Biochemist: The target is the gamma subunit of bacterial acetone carboxylase: MNNQQMEEYKLLVEGQLPWPQTKNLMSSYKDRDRFFKILEIYQDKVEWDEKILLPIGEHLFIVQKGNQRIVKCTCGHEFGDYRKNWKFQAVLRLRNTVEDLESIYPHSDVCDPSWMEIREFICPGCGTLLEIEACSPGFPITFDFCPDLEGFYSEWLNHPL

The starting nanobody, numbered sequentially along its chain, is: EVQLQASGGGLVQAGGSLRLSCAASGSVSKVNHWAWYRQSPGKERELVAKSLGERTEYADSVKGRFTISNDAAKNTVDLQMNSLKPEDTAVYYCNALVVFNAGGQLDPGFVWGQGTQVTVSS

Folding the sequences together gives this model.
């Protein structure tokens, strides 16, 4: 709405907004304009032209590309249709040995590879670490976020795609 | 910054029960890994129970008496302690795996809560 509010959204997007202000912004569903203002801030930060429809991570977005809606990194790397798990198009780095797990947790009480492995999903285009998951060894790669994009826009934003 | 706050300790007679609770203040990673540890005077800190999503494991000394549970929506983990024995006397610590976002870079790490004293009298 105003310049102070836009400055707060910029700090939020950059990860620099102090927690009290962040909590205040994230707990309010009354300002539908907040969503679109955040999209504008993200759009200004990227160098590519595809319109951002929804952020799904700090570096990942669902964008409109012609008739398709794809997952795209800030660097421009494309992961394909947003309804498919983008993680299968990422570089996977596994931490599944005692040595790997101890590098993260110096006290080693939970560094049992039979209990847990850590998976790091890396953008092939820019090398950014996009997502980390901890799971039982051999557990399927999770698909954490597949939004009802049409429903979100039509029902919550009152702005049908 | 993520902080863990543990509560629910106290003095209880042998055979009694306590429920410990640990809540995260701030944004906690969607990685759903929690643990409870304890430390008695003169001993090393030992794992009591751990959870990863719905999977749980317990130290042999507490199996059947203690139950770990988590609530991802509330960012909490609890430890229900039944049939308490004097040897369960310790400071209890909660622990969580958190993914920090420092300047756009993700970094996994473990965060510890402040301890809560449990004293079981005979």
């Amino acid at each position: 709405m105003n310049n102070q509010q836009m400055e707060e959204y910029k700090l939020l997007v950059e990860g620099q907004l102090p927690w009290p202000q962040t909590k205040n912004l994230m707990s309010s569903y009354k300002d539908r304009d907040r969503f679109f203002k955040i999209l504008e801030i993200y759009q200004d930060k990227v160098e590519w032209d595809e319109k951002i429809l929804l952020p799904i991570g700090e570096h990942l977005f669902i964008v409109q590309k012609g008739n398709q809606r794809i997952v795209k990194c800030t660097c421009g790397h494309e992961f394909g249709d947003y309804r498919k798990n983008w993680k299968f198009q990422a570089v996977l780095r596994l931490r599944n040995t005692v040595e790997d797990l101890e590098s993260i947790y110096p006290h080693s009480d939970v560094c049992d590879p039979s209990w847990m492995e850590i998976r790091e999903f890396i953008c092939p285009g820019c090398g950014t670490l996009l997502e980390i998951e901890a799971c039982s060894p051999g557990f399927p790669i999770t698909f954490d976020f597949c939004p009802d994009l049409e429903g979100f826009y039509s029902e919550w934003l009152n702005h049908p795609l | 910054e993520v902080q863990l706050q543990a509560s629910g300790g106290g003095l209880v007679q042998a055979g009694g029960s306590l429920r410990l609770s640990c809540a995260a203040s701030g944004s906690v990673s969607k990685v759903n890994h929690w643990a409870w540890y304890r430390q008695s005077p003169g001993k090393e800190r030992e794992l009591v129970a751990k959870s990863l999503g719905e999977r749980t494991e317990y130290a042999d000394s507490v199996k059947g008496r203690f139950t770990i549970s988590n609530d991802a929506a509330k960012n909490t983990v609890d430890l229900q302690m039944n049939s308490l024995k004097p040897e369960d006397t310790a400071v209890y610590y909660c622990n969580a795996l958190v993914v920090f976002n420092a300047g756009g870079q993700l970094d996994p790490g473990f965060v510890w809560g402040q301890g809560t004293q449990v004293t079981v009298s005979s």

All structures and outcomes here are computed predictions, not measurements.

What does R55K+G104D do to binding?

Structural biologist: It is predicted to weaken binding. In the starting binder, Arg55 in CDR2 lies against the target's Trp115 and Ser136 and hydrogen-bonds to both, while the backbone of Gly104 in CDR3 bonds to the target's His59. The variant has no reliable modelled pose, and neither mutation can be blamed alone. The starting sequence remains the working design.

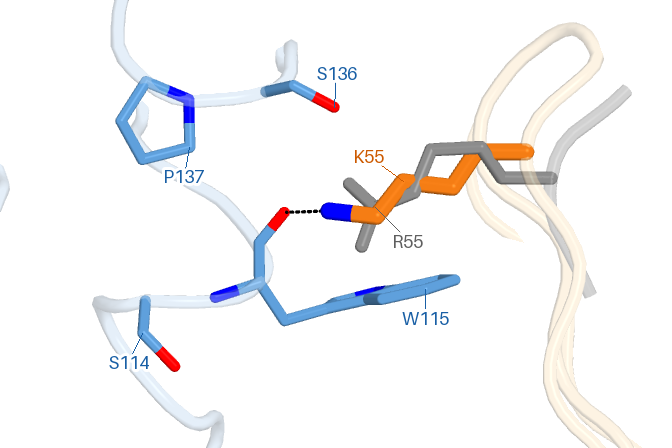
R55K beside target Trp115 and Ser136, with the old side chain gray, the new one orange and target residues blue. These views use one predicted model apiece and draw its polar contacts as dashes; the text follows the consensus of the predictions, so the two can differ.

Biochemist: Would V31R+G104Q bind more weakly than the working design, or more strongly?

Structural biologist: More weakly, the prediction says. Val31 in CDR1 rests on the target's Glu133 and Ala134, and the new side chains cannot be placed with confidence. Both variants replacing Gly104 fare worse, so glycine may suit that spot, but each carries a second mutation.

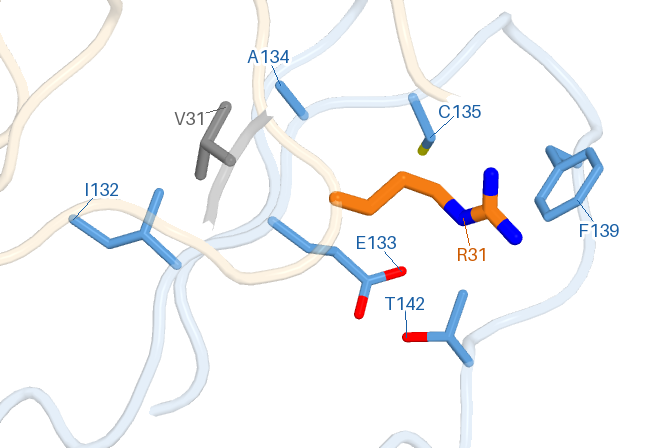
V31R near target Glu133 and Ala134.

Biochemist: How would you characterise the effect of N32L?

Structural biologist: Favourable: predicted binding improves. Asn32 in CDR1 has no steady contact, whereas leucine settles onto the target strand at Ile132, Glu133 and Ala134. The binder's Lys30 also gains a hydrogen bond to that strand's backbone at Ile132. Burying a nonpolar side chain seems to outweigh some lost packing by the binder's Val31, Arg55 and Leu106. N32L joins the working design.

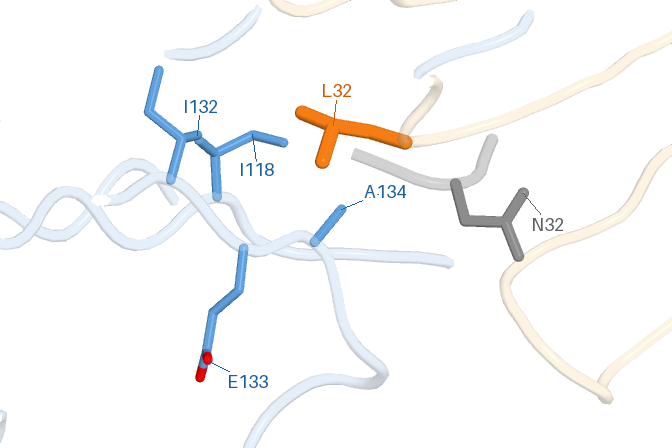
N32L with target Ile132, Glu133 and Ala134, the old binder laid onto the new pose.

Biochemist: After L52P+L106V, how well does the nanobody bind?

Structural biologist: Far less well, by prediction. Leu52 in CDR2 normally nestles among the target's Trp115, Met116, Ala134 and Cys135, and Leu106 in CDR3 meets the target's Leu129. Proline could distort CDR2 and valine shortens the reach from CDR3, but there is no trustworthy pose, and their effects cannot be separated.

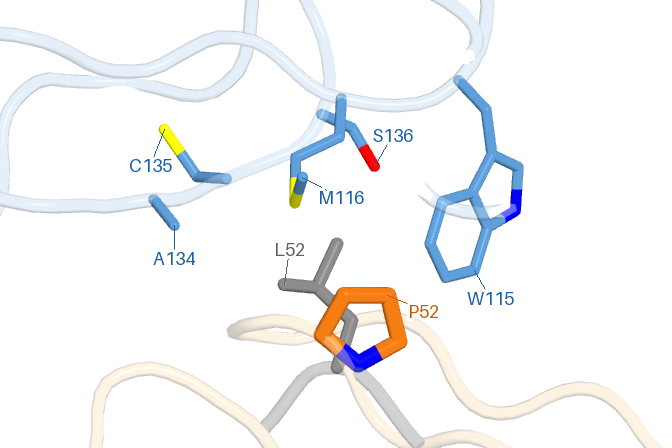
L52P among target Trp115, Met116, Ala134 and Cys135.

Biochemist: What does E57K do to binding?

Structural biologist: Nothing notable; predicted binding holds steady. Glutamate and lysine at this CDR2 position both lean on the target's Trp115, suggesting that the contact depends little on charge. The working design keeps glutamate.

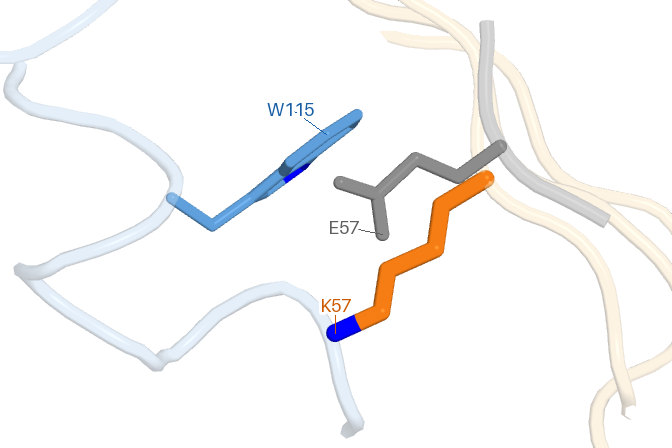
E57K beside target Trp115.

Biochemist: Would N101W make binding weaker or stronger?

Structural biologist: Probably neither; the predictions are roughly equal. Asn101 in CDR3 hydrogen-bonds to the target's Glu58. Tryptophan trades that bond for packing against the target's Pro18, Trp19, Pro20 and Glu58. The exchange appears to break even, and it is not kept.

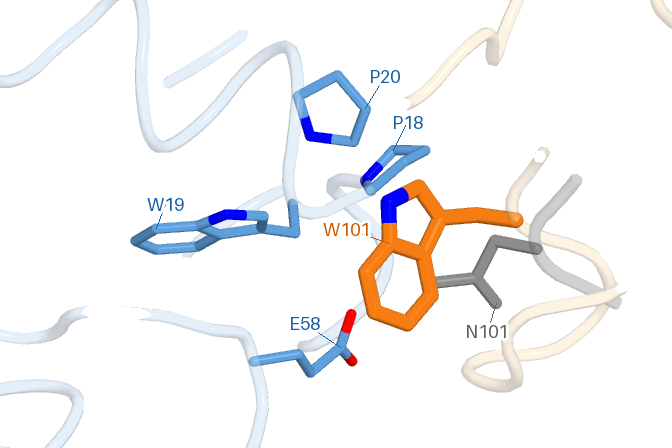
N101W with target Pro18, Trp19, Pro20 and Glu58.

Biochemist: Characterise the effect of T56V.

Structural biologist: Neutral: computed binding is unaltered. Threonine and valine at this CDR2 position only graze the target's Trp115, so swapping a hydroxyl for a methyl presumably has little to act on. Thr56 stays.

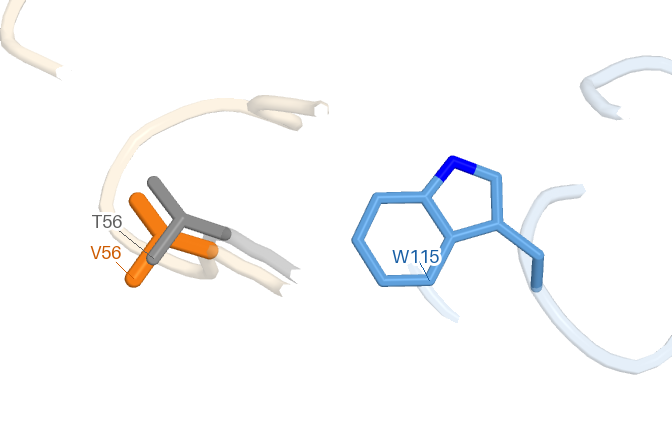
T56V near target Trp115.

Biochemist: How well does the nanobody bind after S29R?

Structural biologist: Better than before, the prediction suggests. Ser29 in CDR1 hardly reaches the target's Pro20, while arginine forms salt bridges with the target's Glu58 and Glu131. A long, positive side chain seems well matched to this acidic patch. S29R joins N32L in the working design.

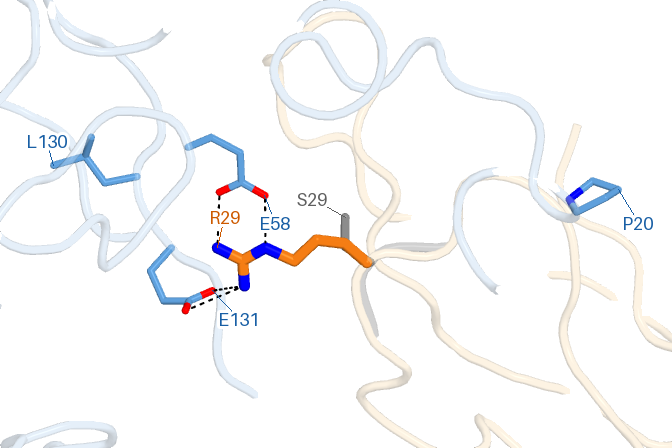
S29R with target Pro20, Glu58 and Glu131.

Biochemist: What does E57Y do?

Structural biologist: Predicted binding holds steady, so it is not adopted. Tyrosine lies against the target's Trp115, as glutamate and lysine do. An aromatic ring apparently adds nothing here.

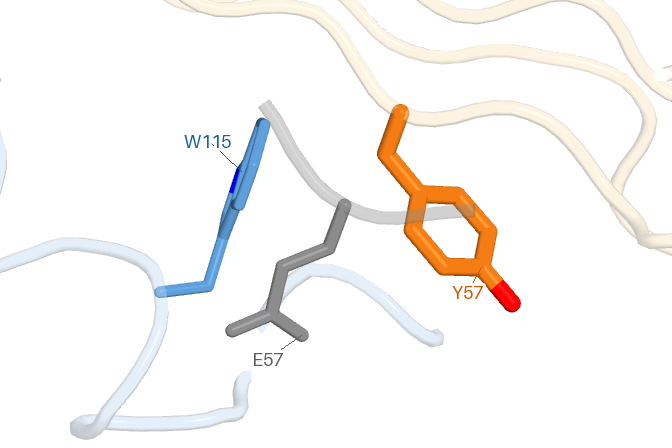
E57Y beside target Trp115.

Biochemist: Is the F110Y variant weaker or stronger than the working design?

Structural biologist: They are expected to be roughly equal. Phe110 in CDR3 touches the target's Tyr105, Ser108, Val110 and Cys111. Tyrosine shifts to the target's Ile104, Tyr105 and Val110, while the binder's His33 loses its hold on the target's Trp115. The rearrangement brings no evident gain and is not carried forward.

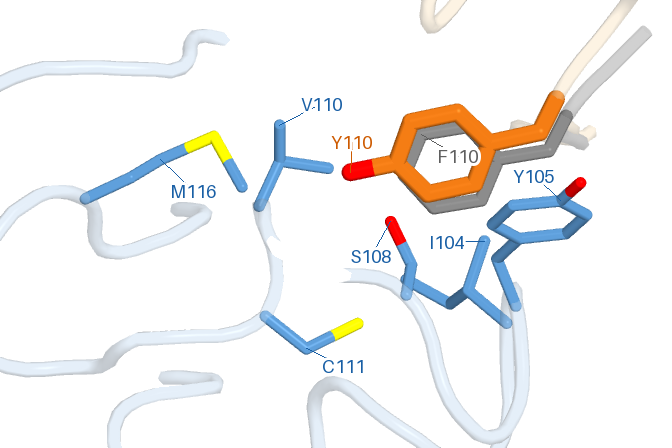
F110Y with target Ile104, Tyr105 and Val110.

Biochemist: How would you describe the effect of H33F?

Structural biologist: Neutral in the prediction. His33 in CDR1 sits against the target's Val110, Trp115 and Met116 and hydrogen-bonds to that tryptophan. Phenylalanine keeps the packing without the bond, so a ring filling the space may be enough. Histidine stays.

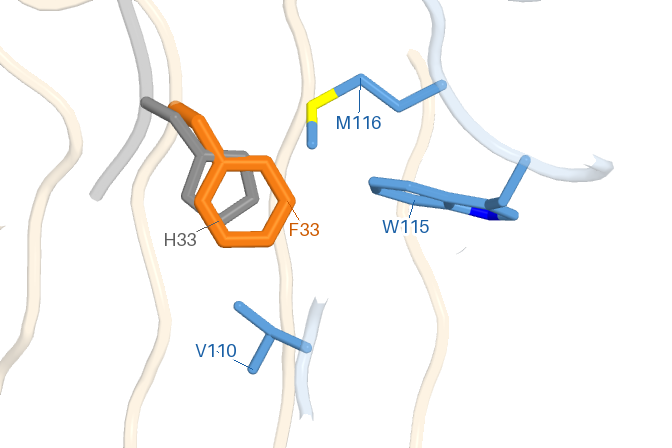
H33F among target Val110, Trp115 and Met116.

Biochemist: After E57K+F110D, how well does it bind?

Structural biologist: It is predicted to bind better. Lys57 still rests on the target's Trp115. Asp110 gives up phenylalanine's contacts with the target's Ser108, Val110 and Cys111, lying instead along Tyr105, Pro106 and His107 and hydrogen-bonding to that histidine. The binder's His33 gains a bond to the target's Tyr105, and framework Leu47 meets the target's Asp109.

Since E57K alone is neutral in an earlier background, F110D is the likelier cause, perhaps because a small polar group fits this target loop better than a ring. Both mutations enter the working design.

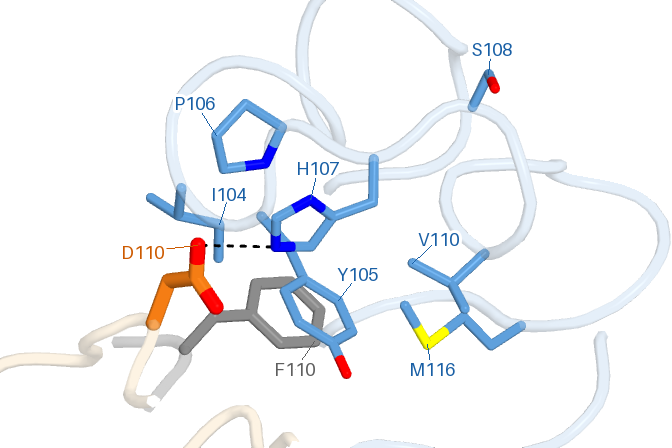
F110D with target Tyr105, Pro106 and His107.

Biochemist: What does P108V do to binding?

Structural biologist: Nothing notable is predicted. Pro108 in CDR3 touches the target's Ile104 and Ile132, and valine retains only Ile132. Either compact nonpolar residue seems adequate, and proline stays.

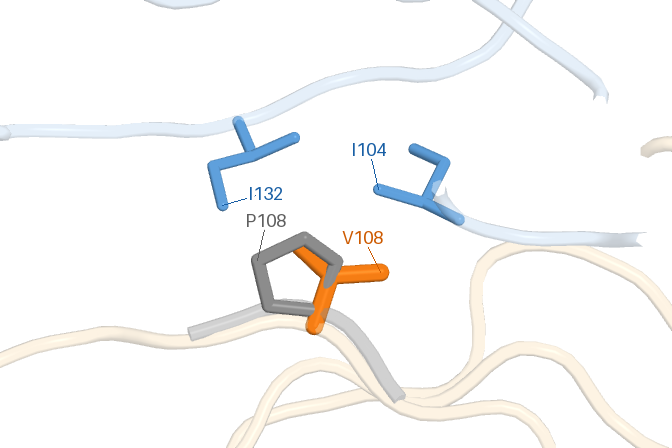
P108V beside target Ile104 and Ile132.

Biochemist: Would N95K bind more weakly or more strongly?

Structural biologist: More weakly, as modelled. Asn95 in CDR3 packs against the target's Tyr105 and hydrogen-bonds to it. Lysine merely brushes the target's Asp109, and the binder's His33 also loses Tyr105. A new bond from framework Tyr37 to that aspartate apparently cannot make up for the disrupted network, so Asn95 is retained.

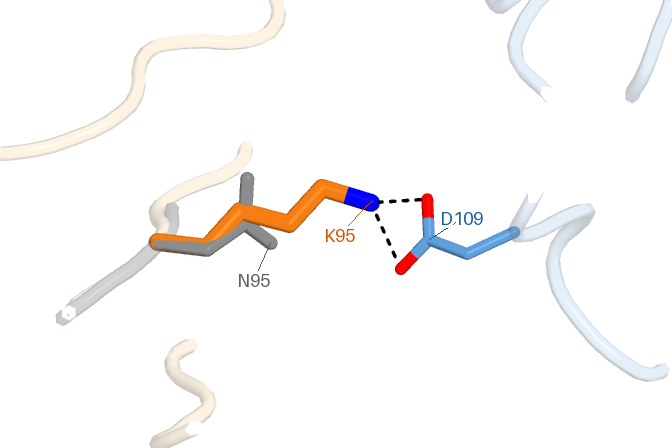
N95K near target Asp109, the old binder laid onto the new pose.

Biochemist: Characterise the effect of L106N.

Structural biologist: Strongly unfavourable: predicted binding suffers badly. Like leucine, asparagine touches the target's Leu129, and it even adds a hydrogen bond to that residue's backbone. However, the binder's Arg29 loses its salt bridge to the target's Glu58, and the binder's His33 and Asn95 stop packing against the target's Tyr105. A polar amide is costly to strip of water, so the position probably needs a hydrophobic side chain.

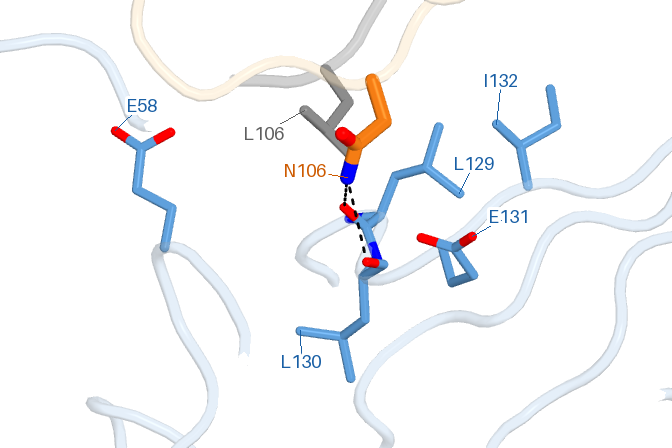
L106N with target Glu58, Leu129 and Glu131.

Biochemist: How well does it bind after L97V+D110N?

Structural biologist: Less well, according to the prediction. Leu97 in CDR3 covers the target's Ile104 and Tyr105, and valine exchanges Ile104 for the target's Val110. The binder's Asn110 bonds to the backbone of the target's Pro106 instead of to His107. The binder's His33 and Lys50 also lose their bonds to the target's Tyr105 and Asp109, respectively. Either mutation could be responsible, and neither is kept.

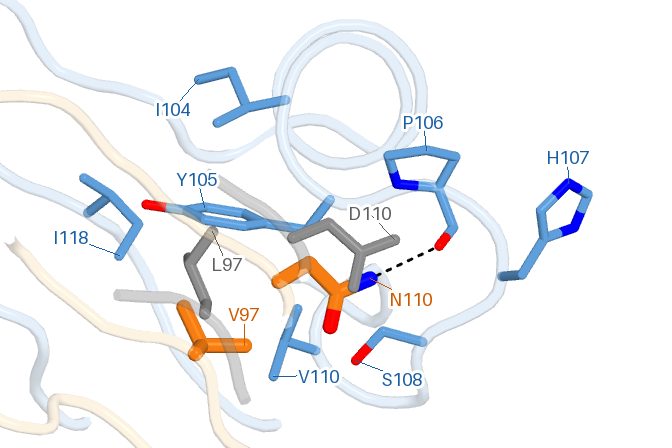
L97V+D110N with target Ile104, Tyr105, Pro106 and His107.

Biochemist: What does R55V+A96M do to binding?

Structural biologist: Computed binding holds steady. Val55 gives up arginine's hydrogen bonds to the target's Trp115 backbone and Ser136, but keeps packing against Trp115 and adds the target's Phe139, which may compensate. Binder position 96 only skims the target's Tyr105 as either residue. The working design is unchanged.

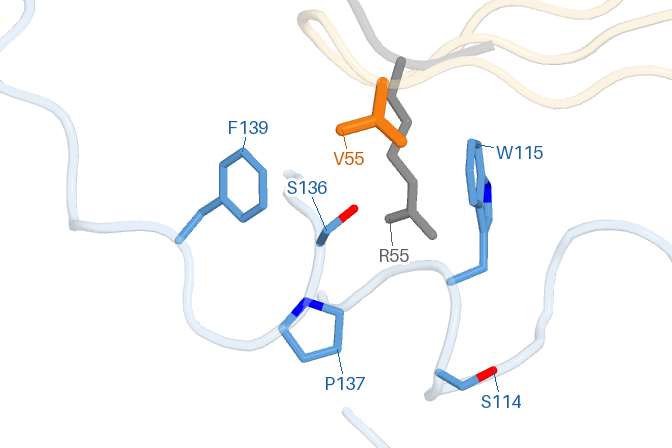
R55V near target Trp115, Ser136 and Phe139.

Biochemist: Would L106I be weaker or stronger?

Structural biologist: Probably neither; predicted binding is about equal. Isoleucine keeps the contact with the target's Leu129 and adds its Glu131. Set beside L106N, this supports the inference that hydrophobic character matters here more than exact shape. Leucine stays.

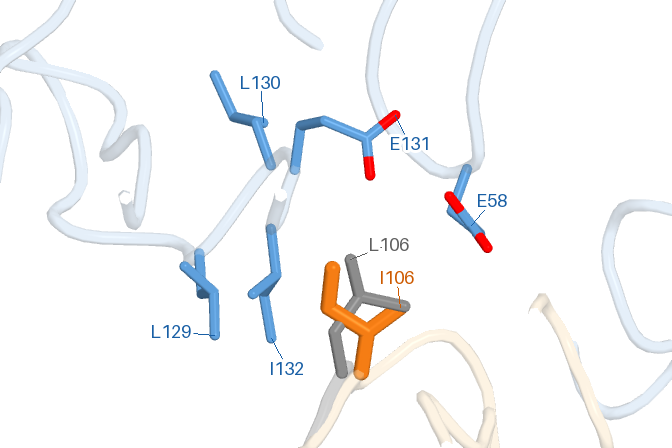
L106I with target Leu129 and Glu131.

Biochemist: Which design comes out best overall?

Structural biologist: The one carrying S29R+N32L+E57K+F110D. It is predicted to bind far better than the start, with a confidently modelled interface. Its sequence is: EVQLQASGGGLVQAGGSLRLSCAASGSVRKVLHWAWYRQSPGKERELVAKSLGERTKYADSVKGRFTISNDAAKNTVDLQMNSLKPEDTAVYYCNALVVFNAGGQLDPGDVWGQGTQVTVSS

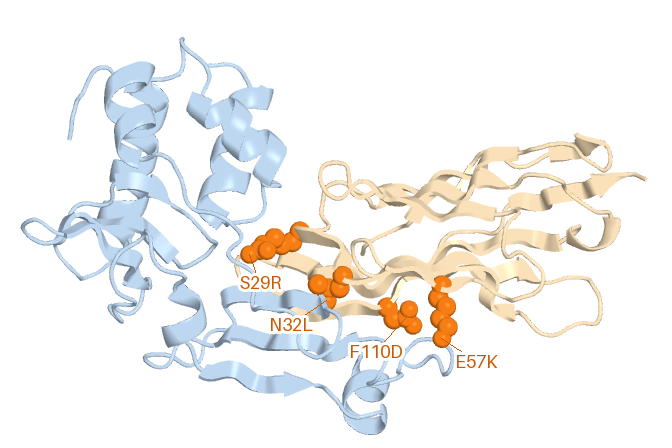
The whole final complex, with the target pale blue, the binder pale orange and side chains that differ from the start as orange spheres.

Biochemist: What does this target want from a binder?

Structural biologist: The predictions favour positive side chains facing its acidic patch, with binder Arg29 reaching target Glu58 and Glu131, and binder Lys30 also pairing with Glu131. Along the target's stretch from Leu129 to Cys135, they favour nonpolar packing: leucine at binder positions 32 and 52, and leucine or isoleucine at 106.

The target's Tyr105 to His107 loop appears to suit short hydrogen-bonding partners, the binder's Asn95 and Asp110, supported by Leu97 and a ring at 33. Binder positions 55, 56, 57, 101 and 108 tolerate the replacements tried, and extra aromatic bulk at 57 or 101 brings no predicted gain.

The predictions argue most clearly against polar asparagine at binder position 106, and also against lysine at 95. More tentatively, since these mutations come only in pairs, they discourage proline at 52, arginine at 31, shortening Leu97 or Leu106, neutralising Asp110 and replacing Gly104.